# Mutational analysis of a minibinder against a bacterial ACB domain-containing protein

The target is a bacterial ACB domain-containing protein, or possibly one domain of it.

Target sequence: MSLQEQFNQAQADSKNLSERPDNMTLLKIYALFKQGSSGDVTGERPGMTDFVARAKYDAWAGLKGTSQEEAQQQYVDLIEELKG

Starting binder sequence: QSEEKLARLMRKELRKIKRLKRKAKELGMSTIEYFMQGGGEDEEEDEDEEEPEPVSSILTEFAISIAMGPDVDLENEDEMASKLVKEALKKALQ

The predicted pose of the binder on its target:
Amino acid sequence: MSLQEQFNQAQADSKNLSERPDNMTLLKIYALFKQGSSGDVTGERPGMTDFVARAKYDAWAGLKGTSQEEAQQQYVDLIEELKG
Amino acid sequence: QSEEKLARLMRKELRKIKRLKRKAKELGMSTIEYFMQGGGEDEEEDEDEEEPEPVSSILTEFAISIAMGPDVDLENEDEMASKLVKEALKKALQ
């Protein structure tokens, strides 16, 4: 399986996690998905009044400089860990 | 007052969460799945006000927990927002 195929499969597998990940892990999953699919964060940081949007932006921004391939590998590893 | 301002901001956030859950249901997916794909990002709000970081961080945790957690009654956003802000302020005093 290519890395891209593994990345796509991990996204599908994320629908069937047996337990709800904690909030930090959910943000990490989101951030790795965005970095792996779109690369470095774009757009302006949401204002403090957009609590969830700002948290998502900050998590993605924390991965700035991570290559898409590296982010995809980390995403795959994280989803496999969460599957048990 | 600072508490009243925070309550208004949290009420707006709870309404966005209500829409997020509804859109996920309309698309036939869980809210968690929708969130992980970037759902809700097209509902940007540009109002900009500065607040202390400890309270903002705690309120962010509450918002994510509500969005991703079990269905709760969000019909009383004003009352819920006030309670959450009071809890966040108590925690920030630790």

All structures and effects on binding described here are computed predictions rather than measurements.

## F35W

F35W is predicted to be binding-neutral. In binder helix 2, Phe35 rests against target Leu26, Leu27 and Lys56. Tryptophan keeps these partners and also reaches target Val52, with no evident benefit. The starting design remains the template, the best design so far and the parent of the next candidate.

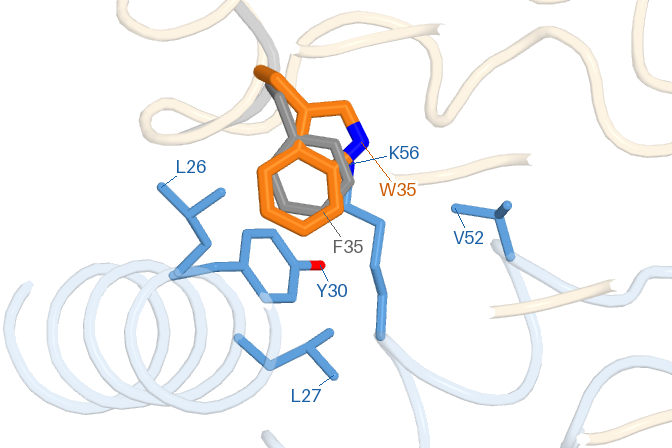
F35W beside target Leu26, Leu27, Val52 and Lys56, with the old side chain gray, the new one orange and target residues blue. These views use one predicted model apiece and draw its polar contacts as dashes; only those that persist from model to model count as bonds in the text.

## I32Y

I32Y may render the binder more potent than the template in predicted binding. Ile32, in helix 2, touches target Arg20, whereas tyrosine lies against target Ser14, Lys15 and Leu26 and hydrogen-bonds to Ser14. A ring with a polar tip probably suits this partly polar, partly hydrophobic surface. Nearby, binder Met36 exchanges target Ser14 for Tyr30. This candidate becomes the template.

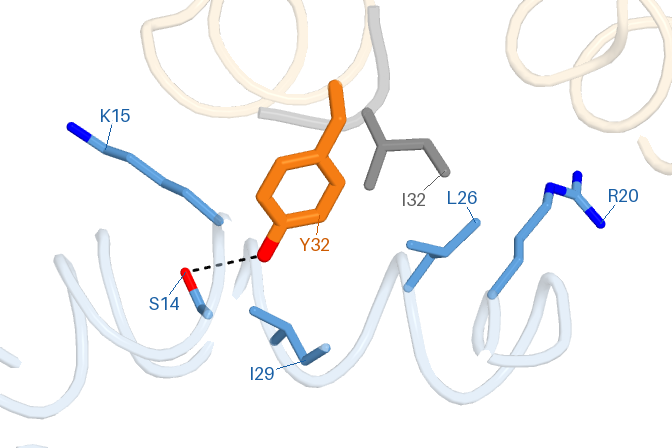
I32Y among target Ser14, Lys15, Arg20 and Leu26.

## L9S+F35W

L9S+F35W, within the binding region, favors binding in the model. Serine in helix 1 retains leucine's contacts with target Thr49 and Phe51. In this template binder Phe35 meets target Val52 and Lys56, and tryptophan extends that coverage to Leu26 and Leu27. The larger ring may be more useful alongside Tyr32, but its effect cannot be separated from that of Ser9. Both mutations are carried forward.

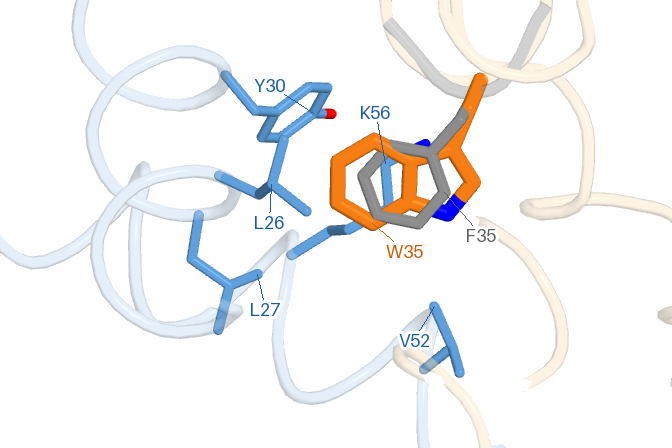
F35W with target Leu26, Leu27, Tyr30, Val52 and Lys56.

## E51L+I64T

Predicted engagement of the target by the E51L+I64T candidate wanes sharply. Binder loop residue Glu51 only grazes target Met48, while leucine settles against Met48 and Phe51. In helix 3, however, replacing Ile64 with threonine gives up target Leu27 and Val52, leaving only Asn23. Lost hydrophobic packing is a plausible cause, although neither mutation is tested alone. The template stands.

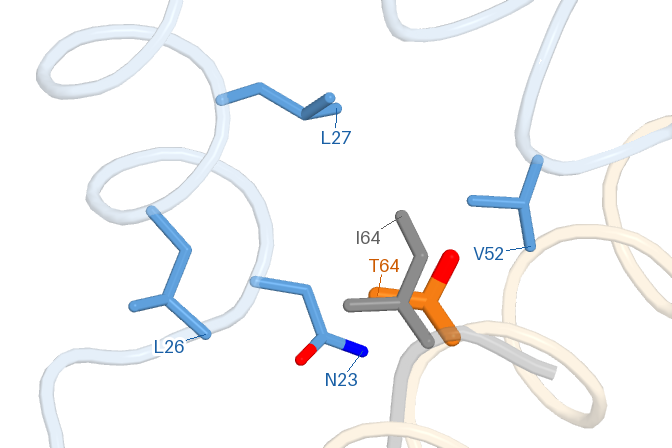
I64T near target Asn23, Leu27 and Val52.

## E61H+I64H

E61H+I64H is a large predicted loss for binding. In the template's helix 3, the Glu61 backbone hydrogen-bonds to target Asn23, and Ile64 contacts target Asn23, Leu27 and Val52. The candidate cannot be placed reliably, so its contacts are unknown, and it is dropped. A polar imidazole may be a poor substitute for isoleucine on this largely hydrophobic patch.

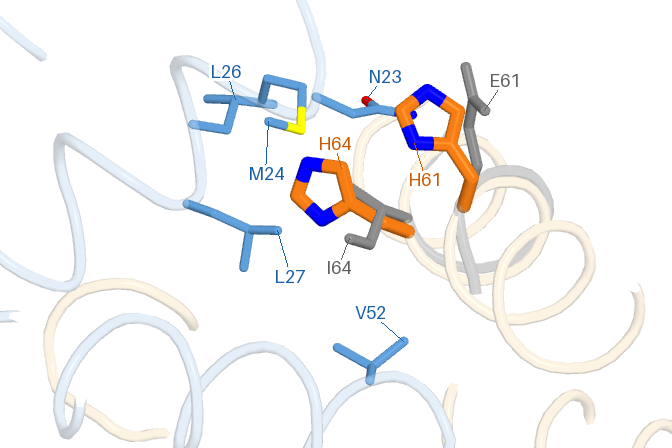
E61H+I64H laid onto the template's pose, near target Asn23, Leu27 and Val52.

## S56R

S56R is expected to leave the binder about as potent as the template. Ser56, in helix 3, touches target Phe51. Arginine additionally reaches target Met48 but brings its positive charge near target Arg54, so extra packing and repulsion may cancel. The template is unchanged.

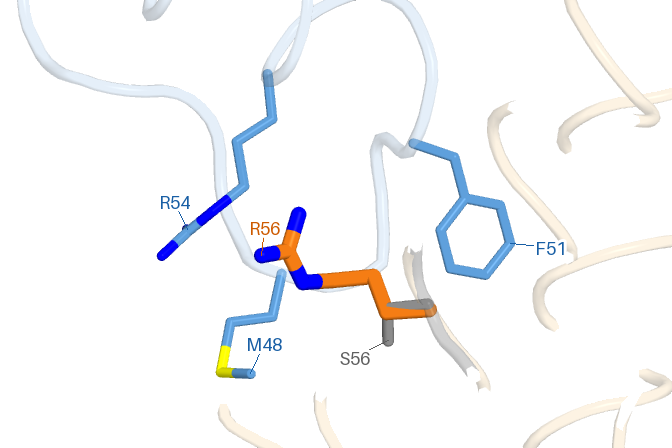
S56R beside target Met48, Phe51 and Arg54.

## D48L

D48L, in the binder's acidic loop, disfavors predicted binding. Asp48 lies against target Thr49, whereas leucine merely brushes target Met48. The binder also loses the backbone hydrogen bond from Gly39 to target Lys56 and the packing of Glu41 against target Tyr30, suggesting that the mutation unsettles the wider loop. Asp48 is retained.

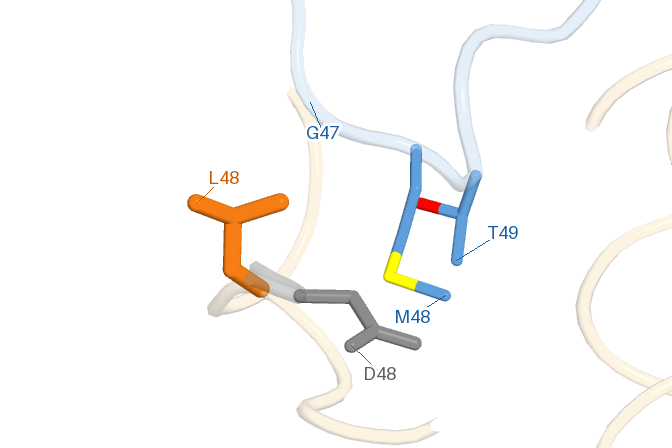
D48L near target Gly47, Met48 and Thr49.

## E13Q+S65N

Modelled engagement by the E13Q+S65N candidate wanes. In helix 1, Glu13 contacts target Phe51 and Val52 and hydrogen-bonds to their backbone. Glutamine bonds instead to target Asp50 and the Thr49 backbone, keeping contact with Phe51 but not Val52. Asparagine preserves the bond from binder Ser65 to target Asn23. A carboxylate may suit the backbone amides better, though the pairing leaves the cause open. Neither mutation is kept.

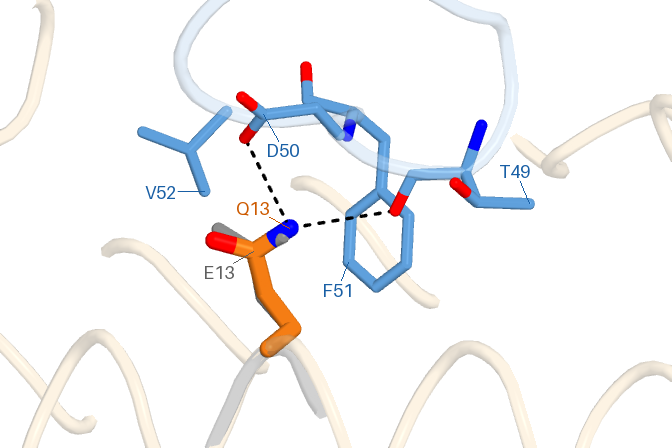
E13Q with target Thr49, Asp50, Phe51 and Val52.

## G39Q+M68Q

G39Q+M68Q is a large computed loss for binding. Binder Gly39, in the loop, and Met68, in helix 3, make backbone hydrogen bonds to target Lys56 and Arg20 respectively, and Met68 also touches target Leu26. No dependable arrangement emerges for the candidate, which is set aside. Losing either glycine's flexibility or methionine's hydrophobicity could contribute.

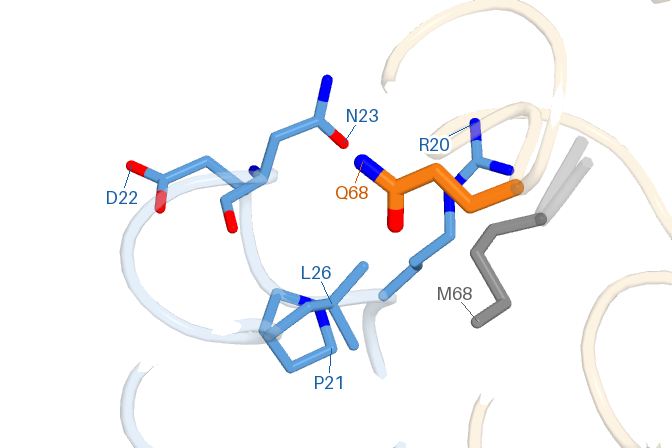
M68Q superimposed on the template's pose, near target Arg20, Asn23 and Leu26.

## E13F+A63R

E13F+A63R may render the binder far less potent, according to the prediction. Phenylalanine cannot reproduce the hydrogen bonds from Glu13 to the target backbone at Phe51 and Val52. Arginine adds bulk and charge in helix 3, where Ala63 scarcely reaches target Val52. Either could be disruptive, but the modelled complex is too uncertain to tell, and the template stays.

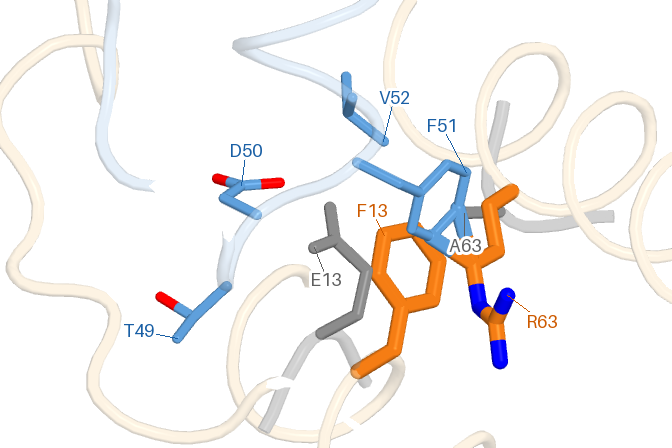
E13F+A63R near target Asp50, Phe51 and Val52.

## E33R+S56N

E33R+S56N, within the binding region, strongly disfavors predicted binding. In helix 2, Glu33 forms a salt bridge with target Lys15, while binder Ser56 touches target Phe51. Arginine at position 33 would presumably turn attraction into repulsion, although the candidate has no trustworthy placement and Asn56 may share responsibility. Both mutations are discarded.

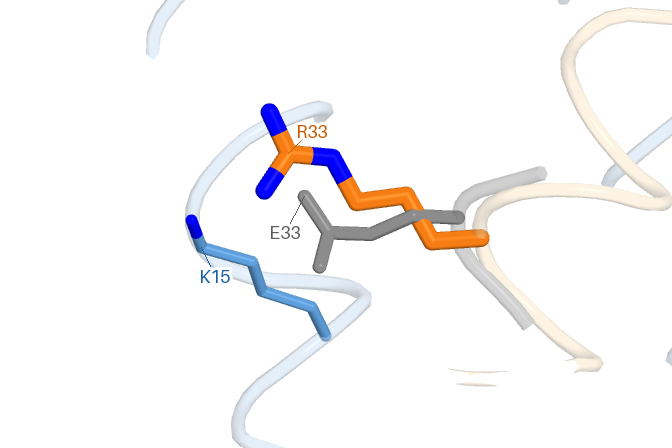
E33R beside target Lys15.

## T60Y+I64Y

Computed engagement by the T60Y+I64Y candidate falls steeply. In helix 3, Thr60 sits against target Phe51, and Ile64 against target Asn23, Leu27 and Val52. The new contacts cannot be established, but bulky rings on successive helical turns may overcrowd this face. The template is retained.

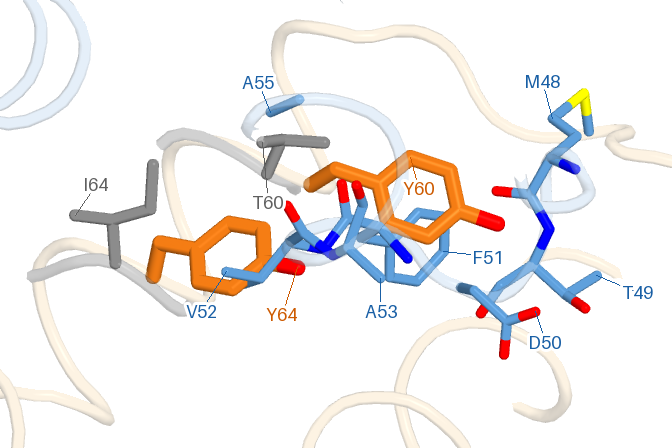
T60Y+I64Y laid onto the template's pose, near target Met48, Phe51 and Val52.

## E61T+S65I

E61T+S65I is a large predicted loss for binding. Both original helix 3 residues hydrogen-bond to target Asn23, Glu61 through its backbone. Isoleucine lacks serine's hydroxyl, and both replacements are β-branched, which might strain the local fit. Without a reliable model of the complex these remain conjectures, and the candidate is not pursued.

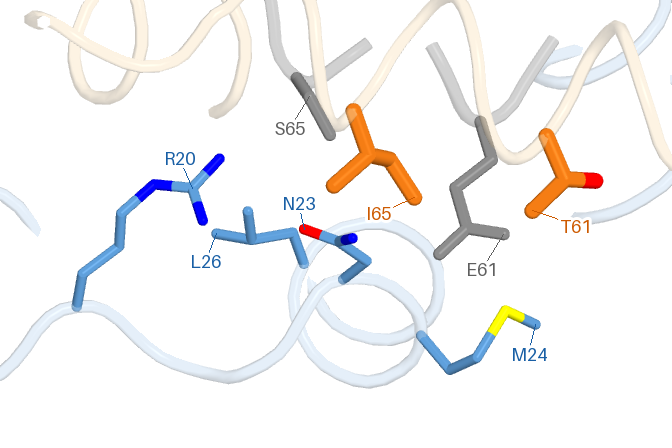
E61T+S65I around target Arg20, Asn23, Met24 and Leu26.

## S56R+G69N

S56R+G69N may render the binder more potent than the template in modelled binding. Arg56 again adds target Met48 to the Phe51 contact while approaching Arg54. Just beyond helix 3, Asn69 only skims target Arg20, as glycine does, and binder Met68 loses target Leu26. Since S56R alone is neutral on the same template, the gain appears to require G69N, by itself or with Arg56, but the contacts do not explain it. Both enter the template.

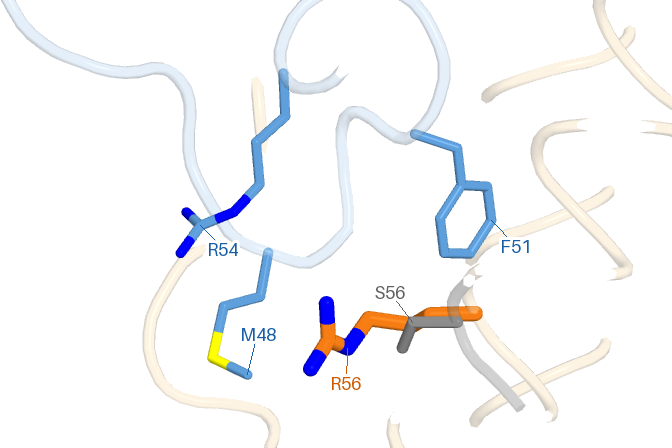
S56R with target Met48, Phe51 and Arg54.

## G38S+I64Y

G38S+I64Y strongly disfavors binding in the prediction. Binder loop residue Gly38 has only marginal contact with target Tyr30 and Lys56, whereas Ile64 is seated against target Asn23, Leu27 and Val52. The candidate's position is unresolved, and it is not kept. A poor fit of tyrosine would agree with the other Ile64 replacements, though losing glycine may also matter.

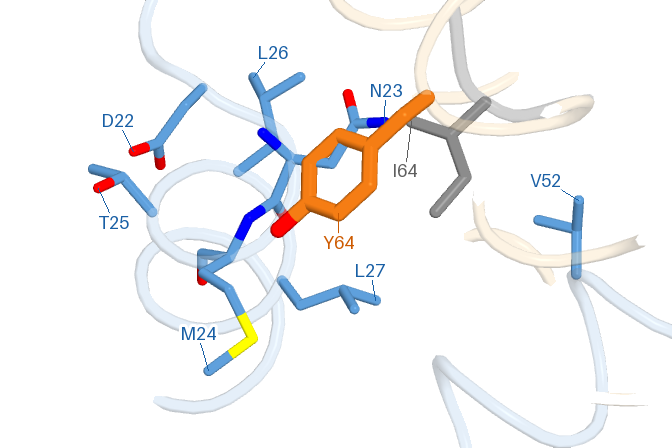
I64Y overlaid on the template's pose, near target Asn23, Leu26, Leu27 and Val52.

## E13Q+D46P

Predicted engagement by the E13Q+D46P candidate weakens. Gln13 still touches target Phe51 and Val52 but lacks glutamate's hydrogen bonds to their backbone. In the binder loop, Asp46 lightly brushes target Gly47, Thr49 and Asp50, while proline has no consistent partner. Both Gln13 candidates thus lose the same bonds, which supports a role for glutamate without isolating it. The template stands.

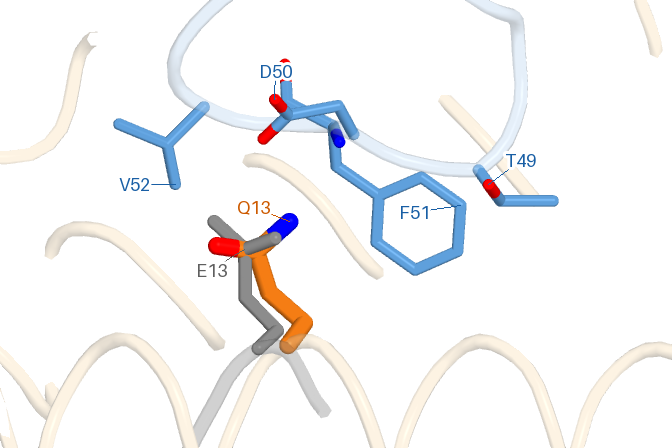
E13Q beside target Thr49, Asp50, Phe51 and Val52.

## D46L+E61W

D46L+E61W is a large modelled loss for binding. Leu46 gives up aspartate's faint contacts with the target. Trp61 keeps glutamate's backbone bond and packing with target Asn23 and adds target Met24. These modest changes do not account for so large a decline, and neither mutation is adopted.

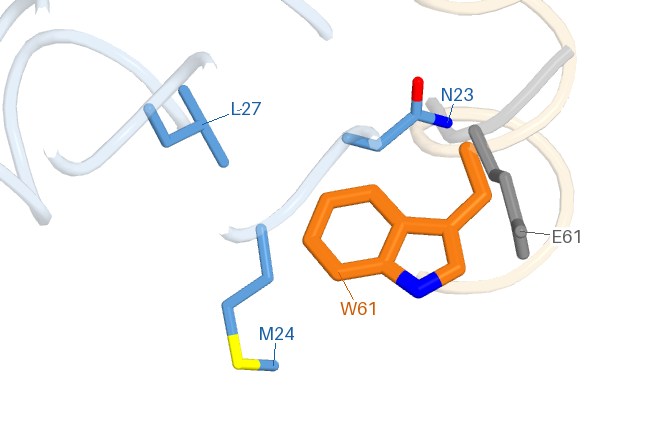
E61W near target Asn23, Met24 and Leu27.

## E51V+E61Q

E51V+E61Q is predicted to render the binder far more potent than the template. Where binder Glu51 hardly reaches target Met48, valine rests against target Phe51. Gln61 keeps the backbone bond to target Asn23 and adds a side-chain hydrogen bond to it. Hydrophobic contact and amide pairing may both help, even though binder Glu13 loses its bond to the Phe51 backbone and its packing against Val52. Both mutations are kept.

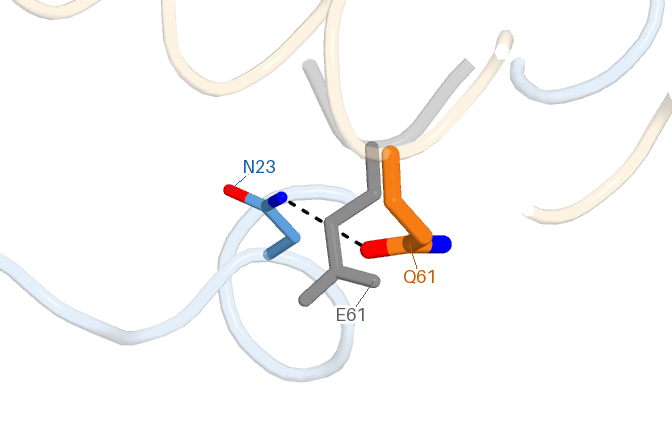
E61Q beside target Asn23.

## L9S+I32Y+F35W+E51V+S56R+E61Q+G69N

The best design overall combines these mutations. Its interface is modelled with confidence, and its predicted binding is far better than that of the starting design.

Final sequence: QSEEKLARSMRKELRKIKRLKRKAKELGMSTYEYWMQGGGEDEEEDEDEEVPEPVRSILTQFAISIAMNPDVDLENEDEMASKLVKEALKKALQ

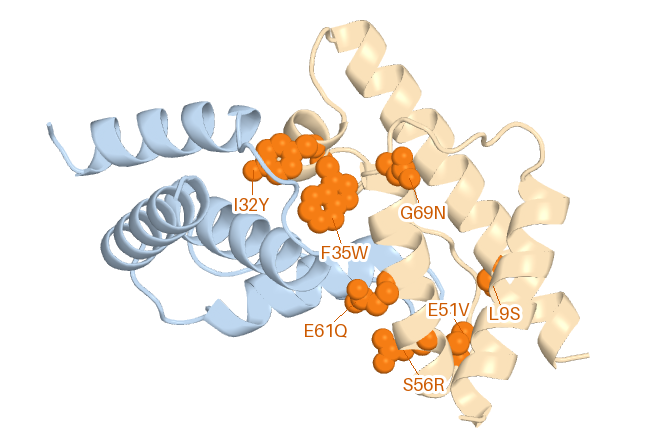
The final complex, with the target pale blue, the binder pale orange and side chains that differ from the start as orange spheres.

The predictions favor hydrophobic coverage of two neighboring target surfaces. The patch around Leu26, Leu27 and Val52 takes binder Trp35, Met36 and the compact aliphatic Ile64, with Tyr32 adding a ring and a hydrogen bond toward target Ser14. Target Phe51 is surrounded by binder residues including Met10, Val51, Leu59 and Thr60.

Around these surfaces, the favored design supplies matched polar groups. Binder Glu13 bonds to the target backbone at Val52, and Gln61 and Ser65 bond to target Asn23. Binder Glu33, Glu41 and Lys16 form salt bridges with target Lys15, Lys56 and Asp50, respectively.

The predictions disfavor leucine at binder position 48. Less certainly, because the evidence comes from paired mutations, they argue against polar or aromatic replacements of Ile64, histidine, threonine or tryptophan at 61, charge reversal at 33, and removal of Glu13 or the loop glycines at 38 and 39.